Interviewer: The surface the binder covers is mostly loops, with a strand edge and a little helix beside them. It belongs to a thioredoxin family protein from Actinomycetota, and the binder is an antibody Fv. Here are the sequences, numbered by simple count along each chain.

Target: MRIDLLHVADCPNLVVSRDRVVMALGRAGAAATVHEREVTTPEEAERSGMSGSPTILIDGLDPFRGAGPSLTCRLYRSGDTVEGAPPLDALIEAFTR

Starting design: VH: EVQLQESGPGLVKPSETLSLTCTVSGDFNKFDPYNWIRQPPGRALEWMGYIFGKEYTVYSLSLRSRITISRDTSKNQYSLRLSSVTAADTAMYYCALLVYGKRIKYYWGQGTTVTVSS VL: DIVLTQSPSSLSASVGDRVTITCRASESISDAFNDLLHWFQQKPGKAPKLLIYLADLLQSGVPSRFSGSGSGTDFTLTISSLQPEDFATYYCQQEYSGTFTFGQGTKLEIK

Computed backbone of the complex, before any changes:
């Protein structure tokens, strides 16, 4: 399977997200190629399917059903708190399907 | 803590360019959206646009042909230029910063009134 | 662009009343993790103040009589027992698709 990690330049959540993708693939026992891709314009966000930075695509599809194209930070709410990177448990679940 | 202050002329002639500056002080992150929001007298808030990071700008559709938001990182400032103004552009203008974190926060300037009149 | 329509546009109420204000989006503004809708309070001559973010999370320092609910296209701000300081104009704002548009506002006046 193909995984795209979409992000803006110098995204502060990129390193955490990359590390979680790698860890989640290991936990799921999934074979994948991971591609990081920088998105720089609103038009590019629309074409790529980036719904805020970072966005994860599995074979071109957003497993978390992103809200819509955006260059701003993507929010990953858990209870009363918000993160800027996909939760590890959510990634493991998405890669196991 | 973040503080924002708008500055610029309070009176602009029709057909000229409205130009405002927001000075940002305190602890802030370049990757938060730096907004301009306006409010005509007695009317609703209108989001105008933002700058995110160094050069990423997004503008409201209604203003896209006339608006420019830019950033001067050496002065911790960002600016609004709105060309070809009319009386309809008379409003209170706010700069506002949306800060992402465990909780979302909004920081607002006090606002500055701009009147478009001959 | 996403249009937010608030109801009512204005209302009069008395101290102690329960007040409900609605915001309807022209299309869903929710994703798998978030309801991307915020509520602001604005008093005359003042900048807006964030009350509730992501539909139902109360901002620090905001009294617990304020609450939010909703998902998708339909959202509600509730004031459980109106206080004198709550007479203001209330705005919803969406954060969907990288734009930050506001509803038209709801003016809450003393009866």
């Amino acid at each position: 399977m193909r995984i795209d990690l979409l992000h803006v330049a110098d995204c502060p959540n990129l390193v955490v997200s990359r590390d979680r993708v790698v860890m989640a693939l290991g936990r799921a026992g999934a074979a994948a190629t991971v591609h990081e891709r920088e998105v720089t314009t609103p038009e590019e966000a629309e074409r790529s399917g980036m719904s805020g930075s970072p966005t994860i695509l599995i074979d071109g599809l957003d497993p978390f059903r992103g809200a819509g194209p955006s260059l701003t930070c993507r929010l990953y709410r858990s209870g009363d708190t918000v993160e800027g990177a996909p939760p590890l448990d959510a990634l493991i679940e998405a890669f196991t399907r | 803590e973040v503080q924002l202050q708008e500055s610029g002329p309070g009176l602009v002639k029709p057909s000229e360019t409205l130009s405002l500056t927001c000075t940002v002080s305190g602890d802030f992150n370049k990757f938060d959206p730096y907004n301009w929001i306006r409010q005509p007298p007695g009317r609703a808030l209108e989001w105008m646009g933002y700058i995110f990071g160094k050069e990423y700008t997004v503008y409201s559709l209604s203003l896209r042909s006339r608006i420019t938001i830019s950033r001067d990182t050496s002065k911790n400032q960002y600016s609004l230029r709105l060309s070809s103004v009319t009386a309809a552009d008379t409003a209170m203008y706010y700069c506002a910063l949306l800060v992402y974190g465990k909780r979302i926060k909004y920081y607002w300037g006090q606002g500055t009134t701009v009147t478009v009149s001959s | 662009d996403i249009v937010l329509t608030q109801s009512p546009s204005s209302l009069s109420a008395s101290v102690g009343d329960r007040v409900t204000i609605t915001c309807r989006a022209s299309e869903s503004i929710s994703d798998a993790f978030n309801d991307l809708l915020h509520w602001f309070q604005q008093k005359p001559g003042k900048a807006p103040k964030l009350l509730i973010y992501l539909a139902d999370l109360l901002q620090s320092g905001v009294p617990s009589r304020f609450s939010g609910s909703g998902s998708g296209t339909d959202f509600t701000l509730t004031i459980s027992s109106l206080q004198p300081e709550d007479f203001a104009t209330y705005y919803c704002q969406q954060e969907y698709s990288g734009t930050f548009t506001f509803g038209q506002g709801t003016k809450l006046e003393i009866k």

What does each chain cover?

Designer: The heavy chain sits over the target's D10, P12 and the L71 to L75 stretch. The light chain covers F64 to A67, then reaches Y76, R77, D80, P87 and A90. So the site mixes greasy patches, exposed backbone and one prominent positive charge, R77. Every effect on binding we discuss is a computed estimate on a modelled structure, not a laboratory measurement.

Interviewer: Start with L:F33W, in the first light-chain loop. What does the phenylalanine do?

Designer: L:F33 fills a greasy pocket formed by the target's F64, Y76, P87 and A90. The swap underperforms in silico, so the starting design remains the running best. W33 keeps all four neighbors, and L:A32 next door even gains a backbone-to-backbone hydrogen bond with R65. The contacts don't explain the drop; the bulk of tryptophan may simply suit the pocket less well.

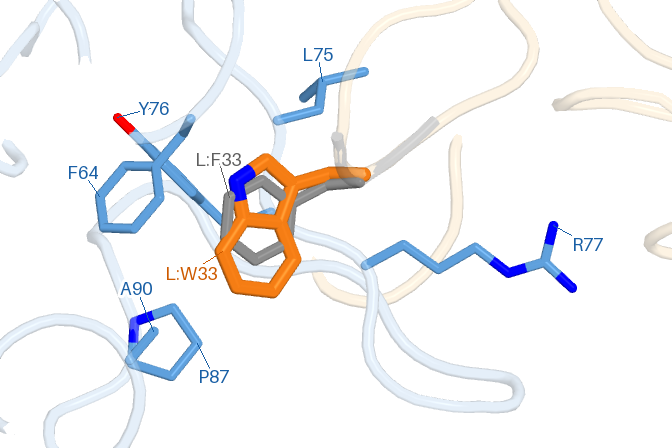
L:F33W beside the target's F64, L75, Y76, R77, P87 and A90, with the old side chain gray, the new one orange and the target's residues blue. The close-ups each come from a single predicted structure, whose polar contacts are dashed; the text counts only contacts that most of the models share.

Interviewer: Next, three swaps together: H:G101S+L:E95Q+L:G98L, all in the third loops of their chains.

Designer: All three residues sit at the margins. H:G101 grazes the target's V82, L:E95 grazes L75 and L:G98 grazes S70. Together the swaps are predicted to diminish binding, and the running best stands. Yet L98 now rests on P42, P69 and S70 and pairs backbone to backbone with P69, while L:Y96 gains a side-chain hydrogen bond to the backbone of G68. Q95 loses its slight contact, and S101 still only grazes V82. More contact has not meant a better prediction, and the trio can't be untangled.

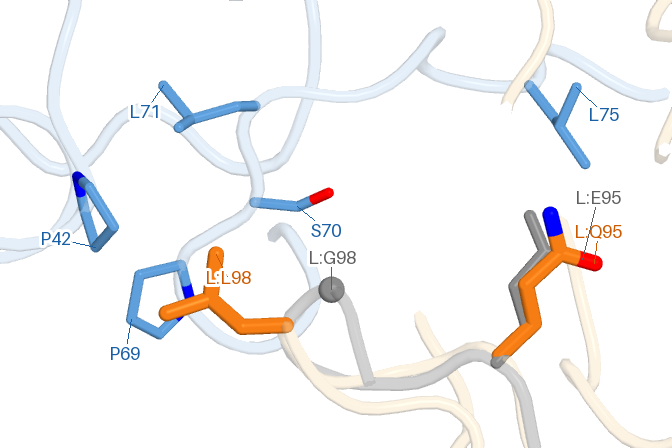
L:G98L and L:E95Q near the target's P42, P69, S70, L71 and L75.

Interviewer: H:E55S, in the second heavy-chain loop?

Designer: H:E55 has no steady contact with the target. In silico the variant performs about as well as the running best, which is kept. S55 doesn't touch the target either, though nearby H:F52 loses its contact with C73. With no partner for the glutamate's charge, there is probably little to lose by removing it.

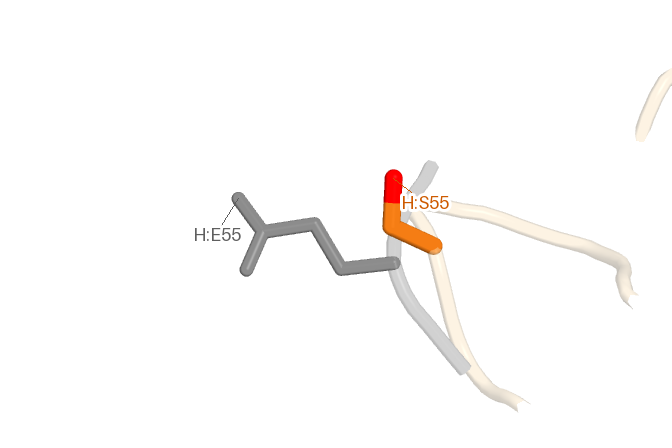
H:E55S, with no target residue close enough to be drawn.

Interviewer: Then H:Y100R, in the third heavy-chain loop.

Designer: H:Y100 lies against the target's C73 and L75. This swap outperforms the running best in silico and replaces it. R100 still rests on L75, and its side chain now hydrogen-bonds to the backbone of C73. The light chain's backbone pairing between L:A32 and F64 disappears. Arginine probably helps by being both long and polar, so it can cover a greasy neighbor and also satisfy exposed backbone.

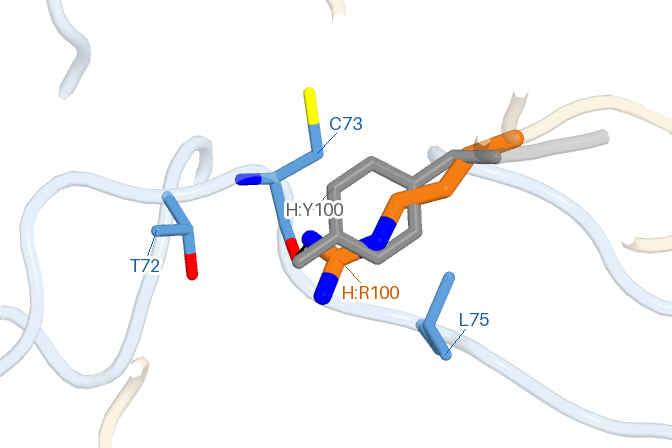
H:Y100R beside the target's T72, C73 and L75.

Interviewer: Three light-chain swaps now: L:L36D+L:L54K+L:G98R. What are those residues doing?

Designer: L:L36 grazes the target's A67 and L75, L:L54 hydrogen-bonds to R77 through its own backbone, and L:G98 grazes S70. The variant falls far behind the running best in silico, which stays. The model doesn't settle on a trustworthy arrangement, so there are no new contacts to read. One possible contributor is K54, which would put a positive charge near the already positive R77, but no single swap can be blamed.

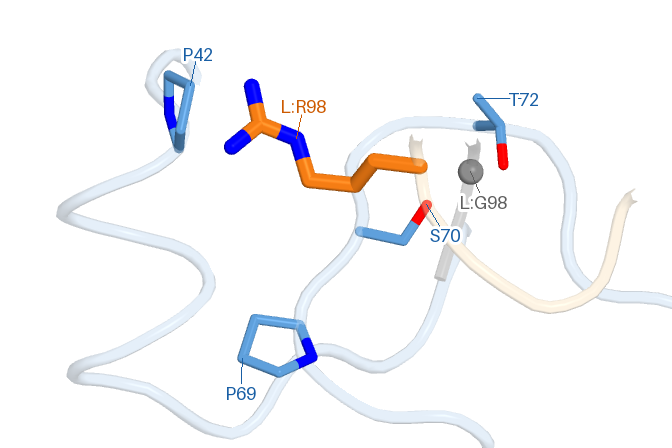
L:G98R laid onto the earlier design's pose, near the target's P42, P69, S70 and T72.

Interviewer: And on the heavy chain, H:F31Y+H:Y50F+H:I104R?

Designer: H:F31, in the first loop, covers the target's D10 and P12. H:Y50, at the second, touches T72, and H:I104, in the third, grazes L75. Predicted binding diminishes sharply, and the running best is unchanged. Y31 moves to V8, F50 has no steady contact, and R104 still only grazes L75. The backbone pairing between H:K102 and V82 is gone too. The loss of contact with D10, P12 and T72 fits the result, but the three swaps can't be separated.

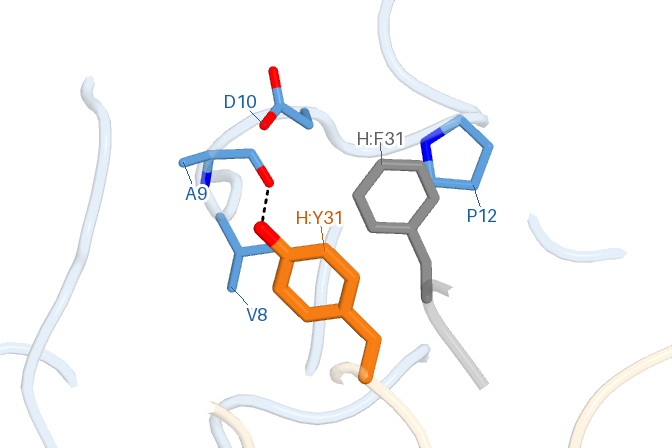
H:F31Y near the target's V8, A9, D10 and P12.

Interviewer: L:D56S, in the second light-chain loop?

Designer: L:D56 forms a salt bridge with the target's R77. The serine variant underperforms in silico, so the aspartate stays in the running best. S56 still hydrogen-bonds to R77, and the backbone pairing of L:A32 with F64 returns. The likely reason is charge: serine is polar but can't offer arginine a negative partner.

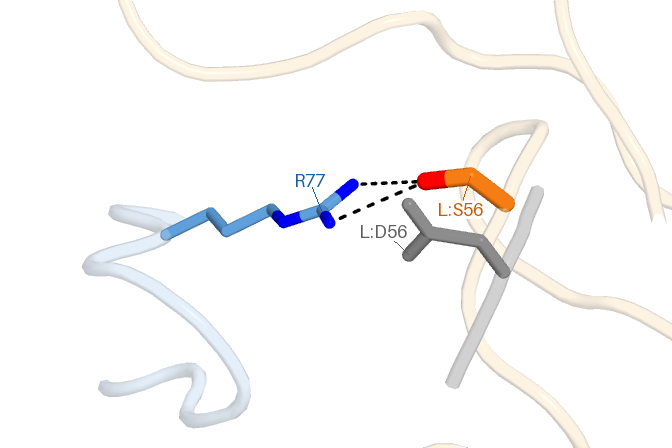
L:D56S beside the target's R77.

Interviewer: Back to the first light-chain loop, with L:A32S.

Designer: In the running best, L:A32 sits against the target's F64 and R65 and pairs backbone to backbone with R65. Swapping in serine is predicted to boost binding, and this variant becomes the running best. S32 keeps all of that and adds a side-chain hydrogen bond to the backbone of R65, although H:K102 loses its pairing with V82. A small hydroxyl probably gains a polar contact here at almost no cost in size.

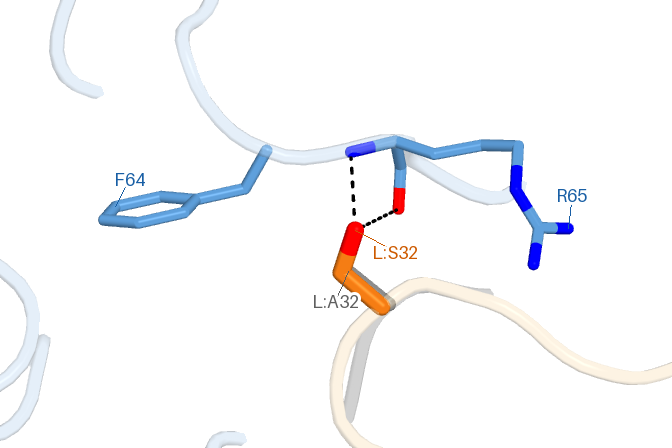
L:A32S beside the target's F64 and R65.

Interviewer: Same position, L:S32K?

Designer: The serine it replaces holds R65 through both backbone and side chain, and touches F64. Lysine underperforms by a wide margin in silico, and serine is kept. K32 still touches F64, but every contact with R65 is lost. Lysine is larger and carries the same charge as R65, so repulsion is a reasonable inference.

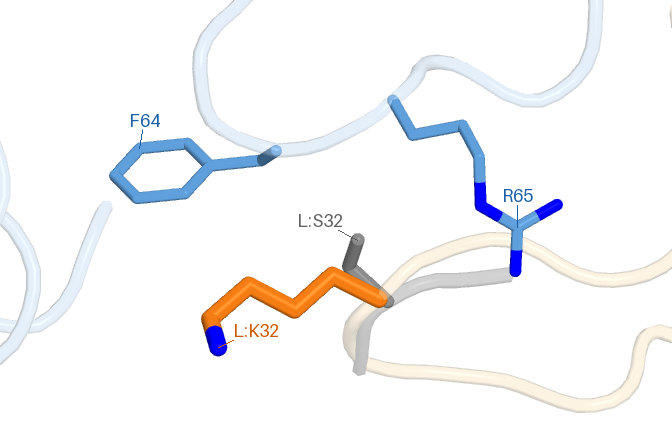
L:S32K beside the target's F64 and R65.

Interviewer: Another trio: H:N29S+H:P33L+L:T99R.

Designer: None of the three original residues has a steady contact with the target. H:N29 and H:P33 belong to the first heavy-chain loop, L:T99 to the third light-chain loop. As a set, the swaps outperform the running best in silico and are carried forward. L33 now rests on T72, and H:F31 adds contact with C73, while S29 and R99 still touch nothing steadily. The new greasy contact from L33 may help, but the set was not split, so the credit stays shared.

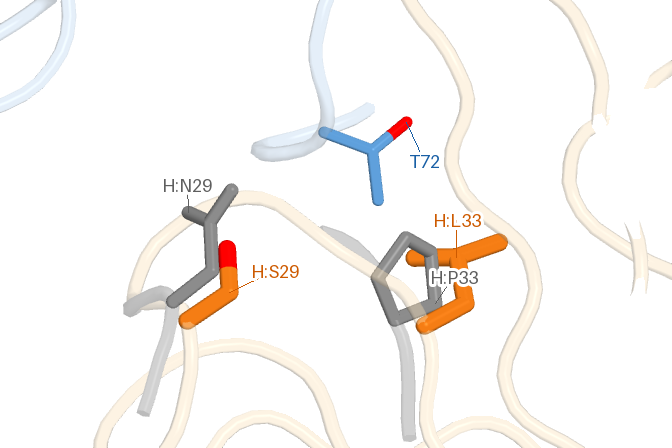
H:P33L and H:N29S near the target's T72.

Interviewer: What about H:R100F+L:L57Q+L:E95V?

Designer: H:R100 now hydrogen-bonds to T72 and to the backbone of C73, and lies along L75. L:L57 covers R77 and D80, while L:E95 grazes L75. The variant is predicted to bind far less well, and the running best holds. Again the modelled complex is too uncertain to give contacts. Phenylalanine can't replace arginine's side-chain hydrogen bonds, which may matter, but the other two swaps share the blame.

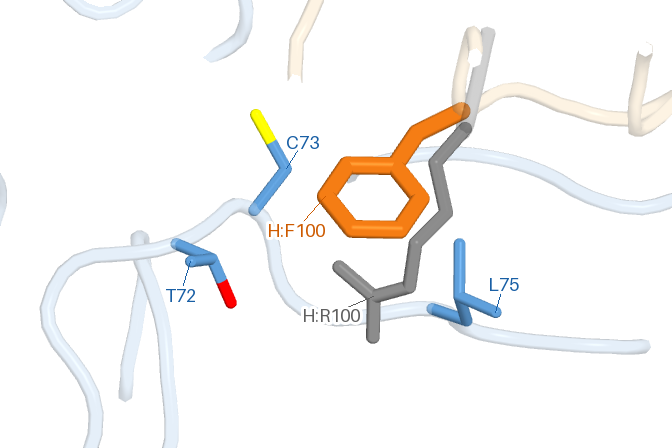
H:R100F laid onto the earlier design's pose, near the target's T72, C73 and L75.

Interviewer: L:D56W, then, opposite R77?

Designer: The aspartate still has its salt bridge with R77. Tryptophan is predicted to diminish binding severely, so D56 stays. W56 does lie against R77, L:D35 forms a salt bridge with it, and L:F33 adds a hydrogen bond from its backbone. Those gains evidently don't compensate in the prediction. A bulky, uncharged ring is probably a poor substitute for a small negative group.

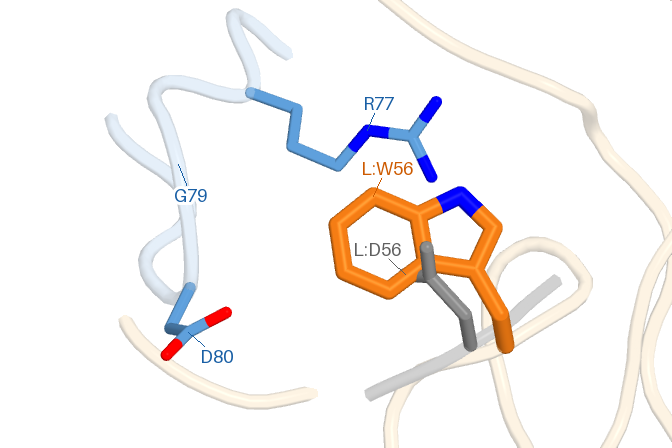
L:D56W near the target's R77, G79 and D80.

Interviewer: And L:D56S once more, now on the current running best?

Designer: The starting contact is the same salt bridge with R77. This time the variant roughly ties with the running best in silico, and the aspartate is retained. S56 hydrogen-bonds to R77, just as it did before. The contacts don't say why the earlier penalty has faded, so the advantage of aspartate over serine looks dependent on the rest of the design.

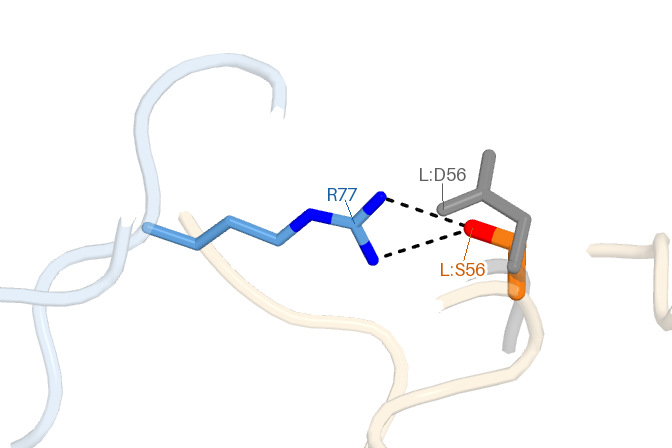
L:D56S beside the target's R77, in the later design.

Interviewer: L:Y96R, in the third light-chain loop?

Designer: L:Y96 lies against the target's A67. Arginine underperforms in silico, and the tyrosine remains in the running best. R96 still touches A67 and adds a side-chain hydrogen bond to its backbone, and H:F31 picks up V8. The listed contacts don't explain the decline; losing the aromatic ring beside a small greasy residue is one possibility.

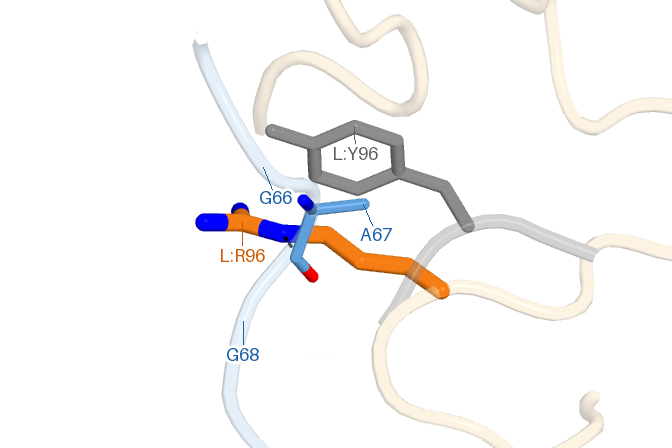
L:Y96R near the target's G66, A67 and G68.

Interviewer: Return to the greasy pocket, with L:F33L.

Designer: L:F33 still touches F64, Y76, P87 and A90. The leucine variant falls far short of the running best in silico, so phenylalanine stays. L33 reaches only F64 and Y76, and L:S32 gives up its contacts with R65 for a side-chain hydrogen bond to the backbone of F64. Leucine is smaller and has no ring, so it probably leaves the pocket underfilled.

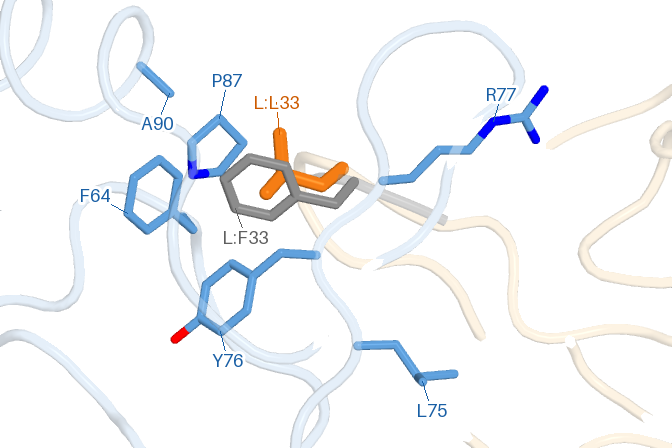
L:F33L beside the target's F64, L75, Y76, R77, P87 and A90.

Interviewer: H:F52Q, in the second heavy-chain loop?

Designer: H:F52 rests on the target's L71 and T72. Predicted binding hardly moves, and the running best is kept. Q52 still touches T72, and its side chain hydrogen-bonds to the backbone of L71. The polar contact may offset the greasy surface that is lost.

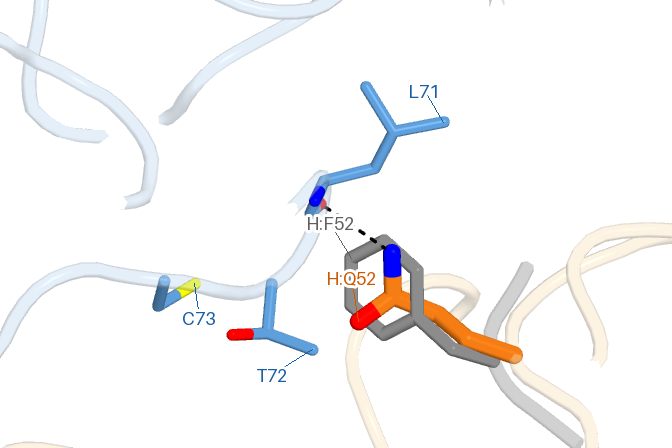
H:F52Q near the target's L71, T72 and C73.

Interviewer: H:L33Y, at one of the positions changed earlier?

Designer: H:L33 rests on T72. In silico, tyrosine is about level with leucine, and leucine stays. Y33 touches T72 and hydrogen-bonds to it, and H:F52 trades L71 for C73. Elsewhere, H:R100 loses its hydrogen bond to the backbone of C73, and L:S97 loses its backbone pairing with A67. Those gains and losses may roughly cancel.

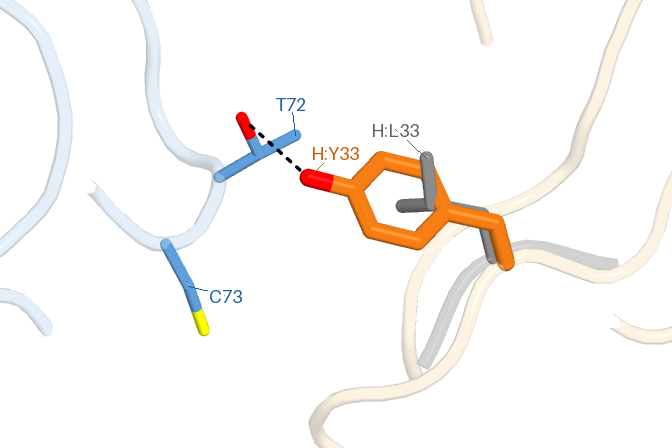
H:L33Y beside the target's T72 and C73.

Interviewer: And H:G101T, in the third heavy-chain loop?

Designer: H:G101 only grazes the target's L75 and V82. The threonine variant neither outperforms nor underperforms the running best to any real degree in silico, so glycine remains. T101 grazes C73 and G84 instead. One marginal contact replaces another, which fits the flat result.

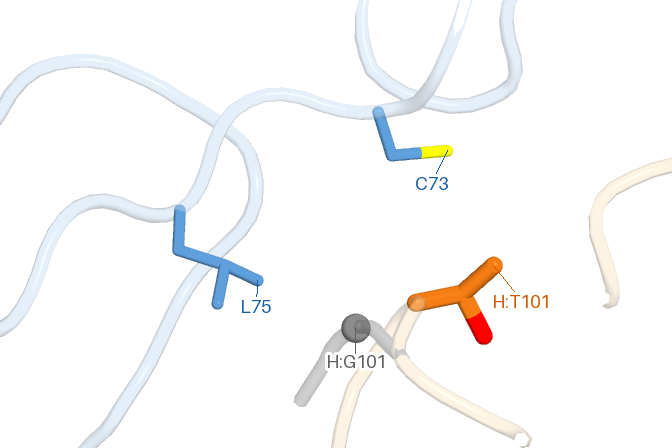
H:G101T near the target's C73 and L75.

Interviewer: Which design stands at the end?

Designer: The one carrying H:N29S, H:P33L, H:Y100R, L:A32S and L:T99R. It is predicted to bind far better than the starting design, and its modelled interface is confident. Whether it really binds is unknown.

Final design: VH: EVQLQESGPGLVKPSETLSLTCTVSGDFSKFDLYNWIRQPPGRALEWMGYIFGKEYTVYSLSLRSRITISRDTSKNQYSLRLSSVTAADTAMYYCALLVRGKRIKYYWGQGTTVTVSS VL: DIVLTQSPSSLSASVGDRVTITCRASESISDSFNDLLHWFQQKPGKAPKLLIYLADLLQSGVPSRFSGSGSGTDFTLTISSLQPEDFATYYCQQEYSGRFTFGQGTKLEIK

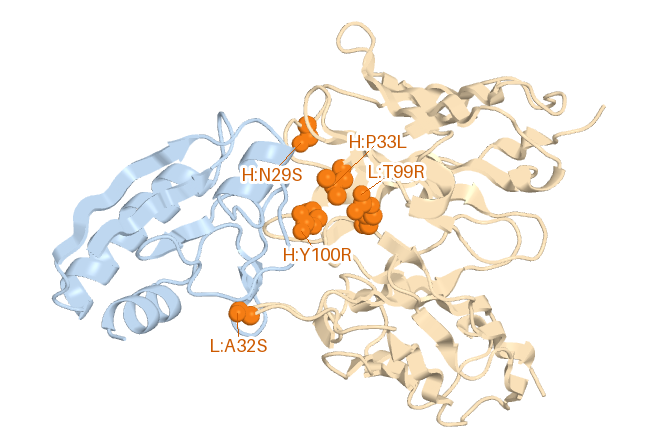
The whole final complex, with the target pale blue, the binder pale orange and the side chains that differ from the start shown as orange spheres.

Interviewer: So what does this target want from a binder?

Designer: On the light chain, the predictions favor phenylalanine at L:33, in the pocket of F64, Y76, P87 and A90; both a larger and a smaller greasy residue score worse. At L:32 they favor something small that can hydrogen-bond to the backbone of R65, and disfavor lysine. Opposite R77, aspartate at L:56 is the safest choice: serine costs something in one background and almost nothing in another, while tryptophan is strongly disfavored. Tyrosine is preferred to arginine at L:96, over A67.

On the heavy chain, arginine at H:100 is favored over tyrosine, bonding to the backbone of C73 while covering L75. Leucine and tyrosine look interchangeable at H:33, against T72, and H:52 accepts either a greasy or a polar side chain. H:55 and H:101 seem tolerant of small polar residues, though serine at H:101 was only seen among other swaps.

Some lessons stay tentative because swaps came together. Changing H:31, H:50 and H:104 at once is predicted to be costly, as are both sets that replace the glycine at L:98. Above all, the predictions warn against counting contacts: several variants gain them and still score worse. What they favor is the right size in the pocket, the right charge at R77 and polar groups that meet exposed backbone.